# A minibinder for a peptidase M15A domain

The target is a peptidase M15A C-terminal domain-containing protein from Candidatus Pacearchaeota archaeon.

Target sequence: MYKTKHFELYELVPKAIYEATPKNKHHRLWGLFDDRALKTLDRLRDRYGSATVNDWHWGGNNQFGGWRPGDCEIGSDLSQHKFGRAFDPKFKLVDPENIRIDILEPYDPADELYAHIRCIEMDIPWLHFDVRNYTGLLKVYPS

Starting binder: MSPEEEIKKLLKKMKKLKKLLKAARKSGDSNSPPVILFIVKEMAEVMDEIEDLLQKSGKEEVEKLLREEA

In silico complex, binder last:
Amino acid sequence: MYKTKHFELYELVPKAIYEATPKNKHHRLWGLFDDRALKTLDRLRDRYGSATVNDWHWGGNNQFGGWRPGDCEIGSDLSQHKFGRAFDPKFKLVDPENIRIDILEPYDPADELYAHIRCIEMDIPWLHFDVRNYTGLLKVYPS
Amino acid sequence: MSPEEEIKKLLKKMKKLKKLLKAARKSGDSNSPPVILFIVKEMAEVMDEIEDLLQKSGKEEVEKLLREEA
């Protein structure tokens, strides 16, 4: 079970599940995620610098950039977020389009950063990536 | 059974798992994390099966469903 080094658990889950879970059981919530997604999120942070997923812990409005409950109304019925396989990081210093270009046309295709990315969302102001069960790289246009 | 019919069966199973997840989240007891984790892992396995079928079928209607559910 992987735990991110750059992100706290409360940055990756909604407020309701975090606050409903006793503090001595918070470590179990890492099990909501596919380890490949967590590793990729850390690798992206290593490459591109500081990023925010959720900010509700600091009074922001963002709760659904990581795991989403399967019954959640936000996003599609089968959004990869509902399986712990997707993240929507917002990078402080890098335009998400530049990150998408790197993923689509990597300088080194063997770079471990790309090992698990199977889908990105195009033409949005943040990076969405996921590690879904797909051979290749899927481009999705959410609008 | 056709790939479309098999996917519909798996979508019904997914809907049931979502209802179970909602109930487990509402219970709010100290045992909720193990139950929630079990349900989420079952959902991921069902999703893997759906995605396997979508990729193998090659049918445009089935691929359209996958893209709409992204």
């Amino acid at each position: 079970m992987y735990k991110t080094k750059h992100f706290e658990l409360y940055e990756l889950v909604p407020k309701a599940i975090y606050e409903a879970t006793p503090k001595n059981k918070h470590h179990r919530l890492w099990g909501l995620f596919d380890d490949r997604a967590l590793k990729t999120l850390d690798r992206l942070r290593d490459r591109y610098g500081s990023a925010t997923v959720n900010d509700w812990h600091w009074g922001g409005n963002n709760q659904f950039g990581g795991w989403r409950p399967g019954d959640c109304e936000i996003g599609s019925d089968l959004s990869q977020h509902k399986f712990g396989r997707a993240f929507d990081p917002k990078f402080k210093l890098v335009d998400p389009e530049n990150i998408r270009i790197d993923i689509l046309e990597p300088y080194d295709p063997a770079d471990e950063l790309y090992a698990h990315i199977r889908c990105i969302e195009m033409d949005i102001p943040w990076l969405h990536f996921d590690v879904r069960n797909y051979t290749g790289l899927l481009k999705v246009y959410p609008s | 059974m056709s790939p479309e019919e098999e996917i519909k069966k798996l979508l019904k199973k997914m809907k049931k798992l979502k209802k179970l997840l909602k109930a487990a989240r509402k219970s709010g007891d100290s045992n909720s994390p193990p139950v929630i984790l079990f349900i989420v892992k079952e959902m991921a396995e069902v999703m893997d099966e759906i995605e396997d079928l979508l990729q193998k079928s090659g049918k445009e209607e089935v691929e359209k469903l996958l893209r709409e559910e992204a």

All structures and binding changes here are computed predictions, not laboratory measurements.

## The face of helix 2

Trial 1 is L37V/E51D/R67E. L37 packs against target R28, G31 and L32, E51 hydrogen-bonds to target Q80 and N133, and R67 has no steady partner. With these mutations, predicted binding goes up, and they are carried forward. V37 keeps G31 and L32, D51 rests on N133, and E67 grazes target V140. The binder's V40 gains target L32 and F83, so the shorter side chains may let helix 2 settle closer.

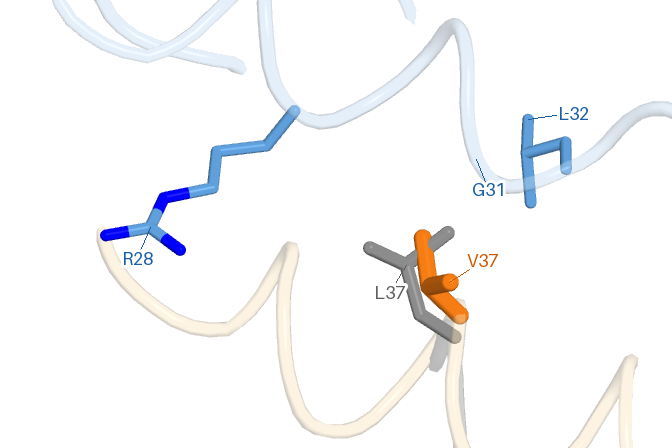
L37V beside target R28, G31 and L32, with the old side chain gray, the new one orange and target residues blue. Dashes in these pictures mark polar contacts in a single prediction; only those that persist from model to model count as bonds in the text.

Trial 2 is L21F/D51Y/E69N. L21 brushes the target's W67–G70 loop, D51 touches target N133, and E69 bonds to target Q80 and forms a salt bridge with R132. The set appears to impair modelled binding and is dropped. Both aromatic rings add contacts, but N69 only packs against target L78. Losing E69's polar network may outweigh the added packing.

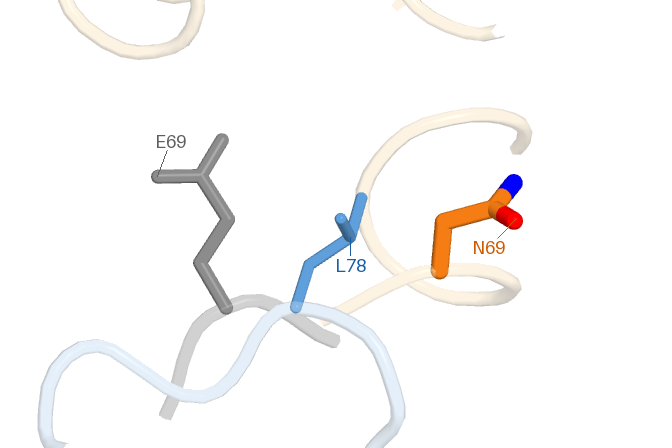
E69N near target L78, with the old binder overlaid on the new pose.

Trial 3 is D29N/V37L/M43I. D29 has no regular contact, V37 sits on target G31 and L32, and M43 lies against target F83. By the model's reckoning, this variant binds far more weakly than the best design so far. It cannot be placed reliably, leaving no contacts to explain why. The starting binder docks with L37, so that leucine alone is an unlikely cause.

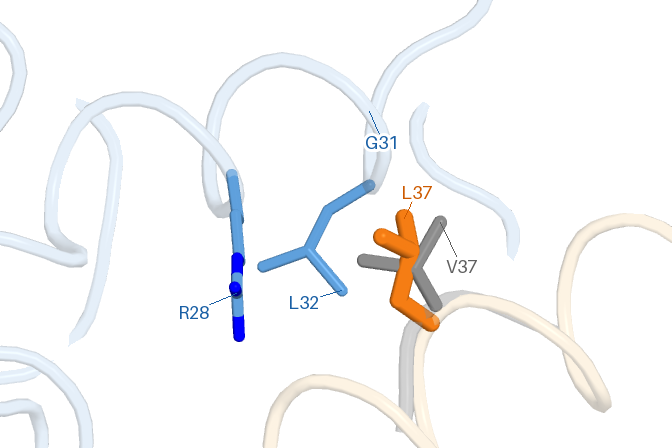
V37L beside target R28, G31 and L32.

## The binder's loop and C-terminal tail

Trial 4 is L21K/E68A/A70W. L21 skims the target's W67–G70 loop, while E68 and A70 make backbone-mediated hydrogen bonds to target S76. A70 also bonds to target S79 and packs against E121 and V140. If these mutations are applied, predicted binding falls sharply. K21 lies on target W67 and P69, A68 loses contact, and W70 moves to target L78. Tryptophan may be too large for the alanine's site.

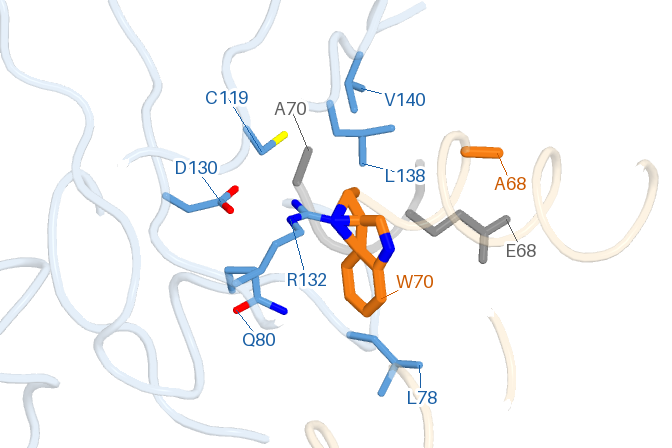
A70W and E68A with target L78, Q80, R132 and V140.

Trial 5 is S30Q/N31E/A44Q. S30 grazes target P22, N31 grazes target K25, and A44 lightly touches target F83 and R85. The mutations appear to have no effect on predicted binding and are not kept. Q30 and Q44 pack more extensively, but E31 has no steady partner and the binder's V40 loses F83, so gains and losses may cancel.

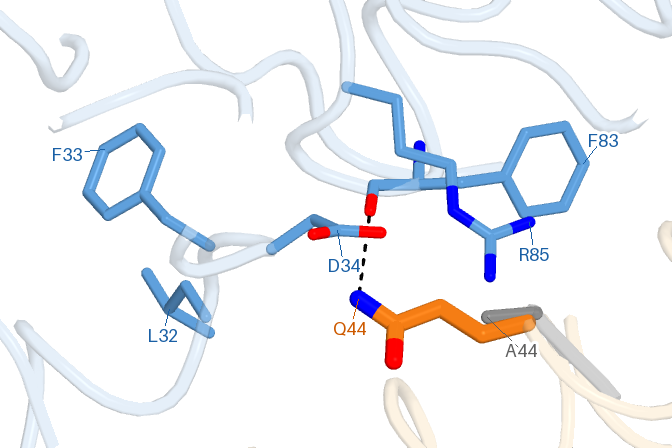
A44Q with target L32, F83 and R85.

Trial 6 is D29K/I36V/A70V. D29 is free of the target, I36 packs against target I17, and A70 sits by target S76, S79, E121 and V140. The model rates this variant about equal to the best design so far, which stays. K29 remains free, and both valines make only glancing contacts. Why the thinner packing costs nothing is unclear.

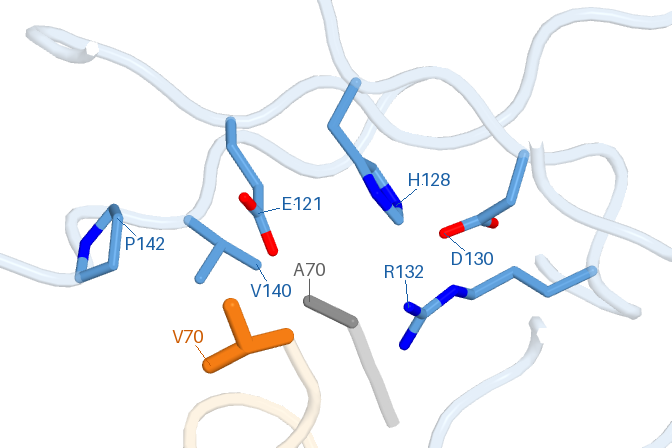
A70V near target E121, H128 and V140.

## Around target L78, R85 and N133

Trial 7 is D29K/M47S/D48S. D29 has no partner, M47 covers target L78 and F83, and D48 forms a salt bridge with target R85. With these mutations, predicted binding stays flat, so they are set aside. K29 grazes target A20, S47 hydrogen-bonds to target Q80 while still touching F83, and S48 hydrogen-bonds to R85. These bonds may compensate for the lost packing and charge pair.

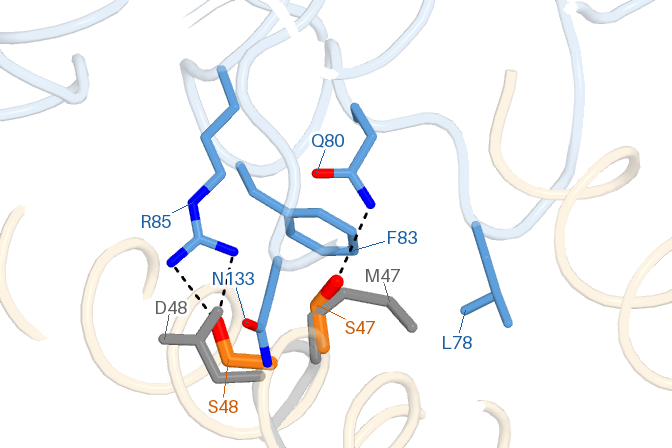
M47S and D48S with target L78, Q80, F83 and R85.

Trial 8 is D29R/K41M/D51R. D29 is unengaged, K41 hydrogen-bonds to the backbone of target G31 and F33, and D51 rests on target N133. The set appears to impair predicted binding severely, and no trustworthy pose emerges. Methionine cannot make lysine's side-chain hydrogen bonds, and R51 would bring positive charge near target R85 and R132. Either could be responsible.

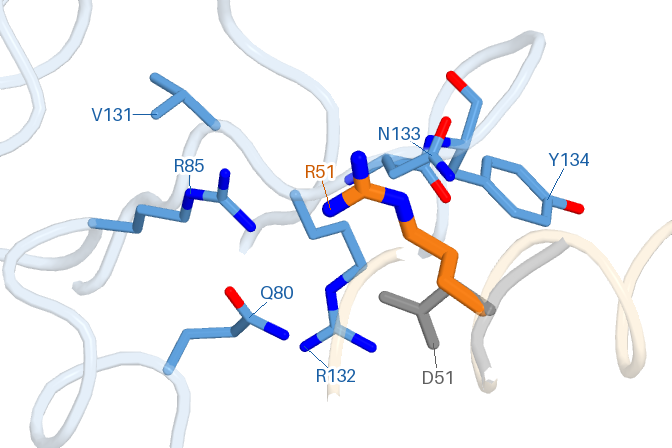
D51R near target R85, R132 and N133, with the variant overlaid on the earlier pose.

Trial 9 is K18I/D29E/V37L. K18 bonds to target D77 through both charge and a backbone hydrogen bond, D29 is free, and V37 touches target G31 and L32. By the model's reckoning, the variant binds more weakly than the best design so far. I18 packs on target G70 and D71 but loses D77, and E29 stays free. L37 regains target R28 while the binder's V40 loses L32 and F83. This mirrors trial 1, suggesting that leucine props the helix away.

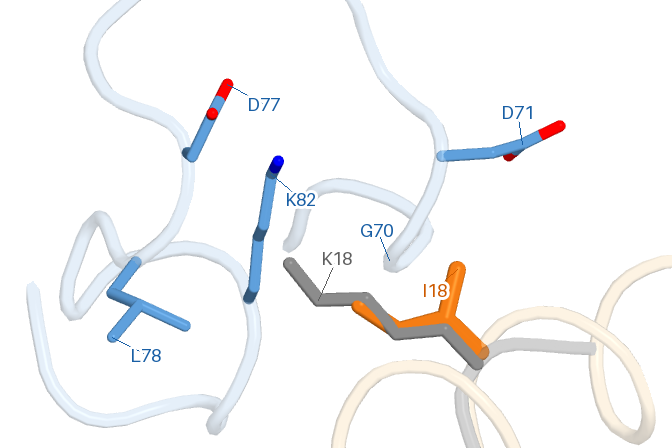
K18I with target G70, D71, D77 and K82.

Trial 10 is D48E/E68V/E69D. D48 pairs with target R85, E68's backbone bonds to target S76, and E69 engages target Q80 and R132. If these mutations are made, expected binding holds level, and they are not adopted. V68 only grazes the target, but both acids keep their salt bridges, which probably matters more than their length. D69 gains hydrogen bonds but also approaches the like charges of target E121 and D130.

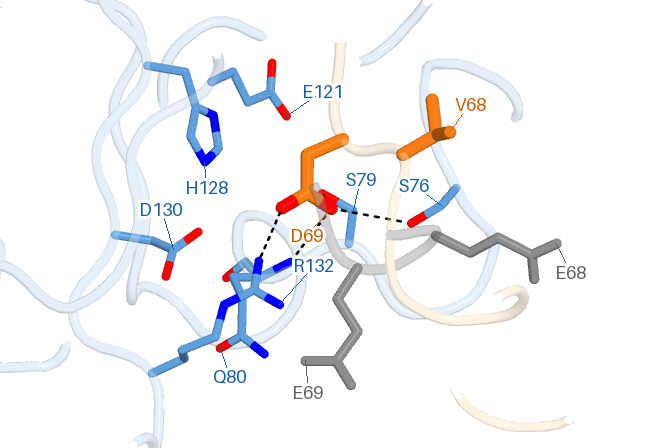
E69D and E68V near target S76, Q80 and R132, with the old binder overlaid on the new pose.

Trial 11 is M47I/D52L/E68Q. M47 packs against target L78 and F83, D52 hydrogen-bonds to target N133, and E68 bonds to target S76. The set appears to leave predicted binding unchanged and is not kept. I47 preserves the packing, and Q68 keeps a bond that needs only its backbone. L52 gives up its hydrogen bond, which seems dispensable.

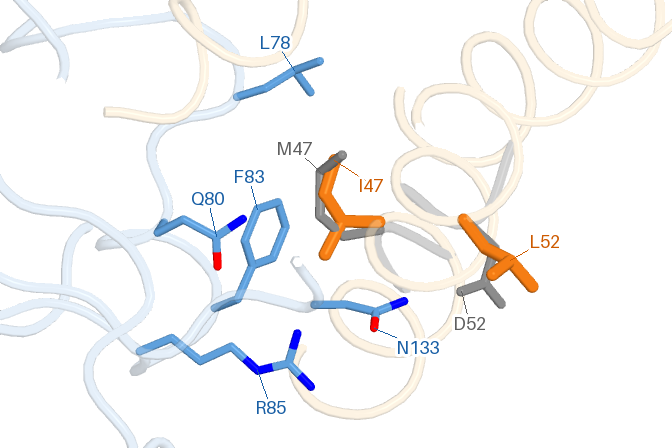
M47I and D52L with target L78, F83 and N133.

## The tip of helix 2 and the target's loops

Trial 12 is P33I/P34E/A70V. Both prolines touch target R28, and A70 sits against target E121 and V140. The model makes this variant a stronger binder, and it becomes the best design so far. I33 spreads across target T21, K25, R28 and L29, while E34 forms salt bridges with K25 and R28. V70 adds target H128. A70V also appeared in trial 6 without a gain, so the proline replacements are the likelier cause, though neither is tested alone.

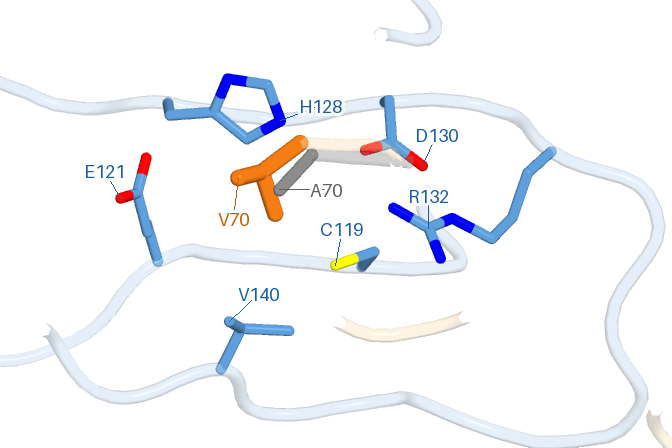
A70V with target E121, H128 and V140.

Trial 13 is K18R/V40H/E69S. K18 pairs with target D77, V40 packs against target L32, W67 and F83, and E69 bonds to target Q80 and R132. With these mutations, predicted binding stays flat, and the best design so far stands. R18 keeps the salt bridge, and H40 keeps the packing while adding hydrogen bonds. S69 still bonds to Q80 and R132, suggesting that hydrogen bonding can stand in for charge here.

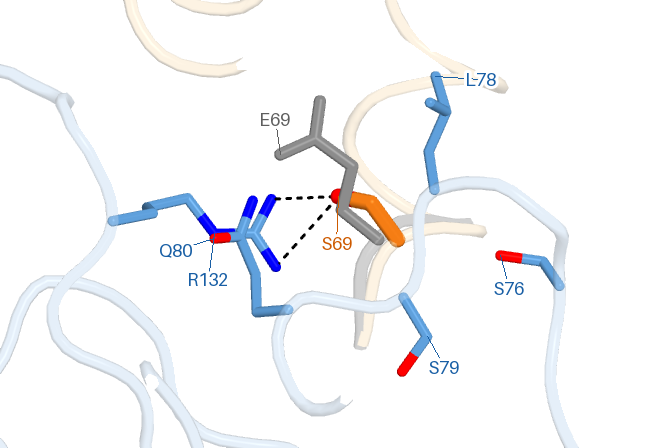
E69S with target L78, Q80 and R132.

Trial 14 is M14Q/K41N/D48G. M14 packs against target L78 and F83, K41 bonds to the backbone of target G31 and F33, and D48 pairs with target R85. The mutations appear to weaken modelled binding drastically, with no dependable pose. Glutamine is polar for that hydrophobic patch, asparagine may be too short, and glycine can destabilize a helix. As in trial 8, replacing K41 accompanies the collapse without being isolated.

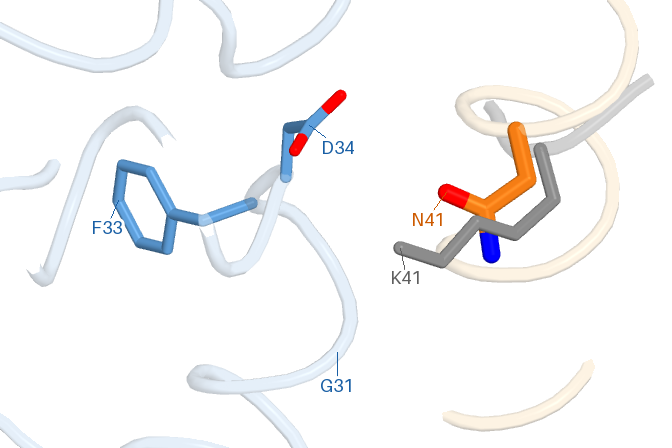
K41N near target G31, F33 and D34, with the variant overlaid on the earlier pose.

Trial 15 is M43L/D48Y/E68V. M43 touches target F83, D48 engages target R85 and N133, and E68 bonds to target S76. By the model's reckoning, this variant is weaker than the best design so far. L43 keeps F83, V68 loses contact, and Y48 packs against R85 without a salt bridge. Elsewhere, the binder's K18 loses its salt bridge and V40 loses F83. Serine was tolerated at 48, so tyrosine's bulk is a likelier problem than its missing charge.

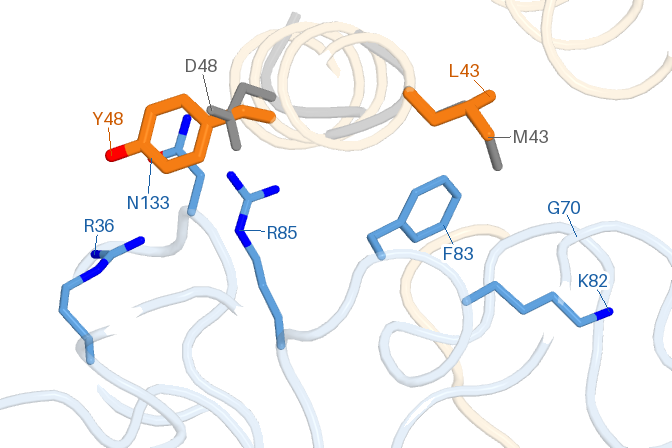
D48Y and M43L with target F83, R85 and N133.

Trial 16 is K22R/R25M/E67A. K22 touches target D71, R25 pairs with D71 and packs on target P69, and E67 rests on target V140. If these mutations are applied, predicted binding barely moves, and they are not retained. R22 takes over the salt bridge, M25 packs on target W67 and P69, and A67 keeps V140. One positive partner for D71 seems sufficient.

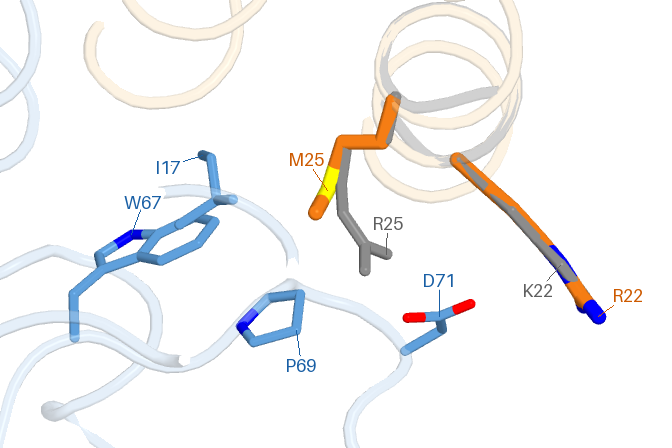
R25M and K22R with target W67, P69 and D71.

## What the target wants

The best design overall comes from trial 12 and carries L37V/E51D/R67E and P33I/P34E/A70V. Its modelled interface is confident, and it is predicted to bind far better than the starting binder.

Final binder: MSPEEEIKKLLKKMKKLKKLLKAARKSGDSNSIEVIVFIVKEMAEVMDEIDDLLQKSGKEEVEKLLEEEV

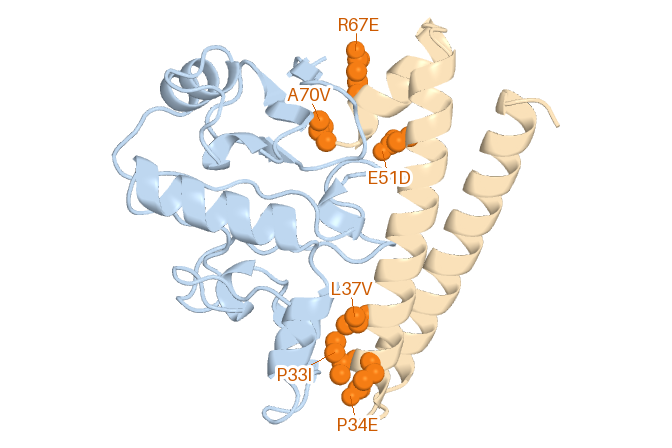
The final complex, with the target pale blue, the binder pale orange and side chains changed from the start as orange spheres.

The predictions favor a mostly hydrophobic center, with binder positions 14, 40, 43 and 47 against target F83 and its neighbors L32, W67 and L78. A compact valine at 37 seems to help seat this face. At the tip of helix 2, they favor a hydrophobic residue at 33 and an acid at 34, facing target K25 and R28.

Around the center, they favor lysine at binder position 41 for the target backbone, a positive residue at 18 for target D77, and another at 22 or 25 for target D71. Binder positions 48 and 69 suit an acid or serine able to bond to target R85 and R132, respectively.

The predictions argue against replacing the binder's K41, restoring leucine at 37, or placing bulky residues at 48, 51 or 70. Every trial combines mutations, so each of these preferences is an inference.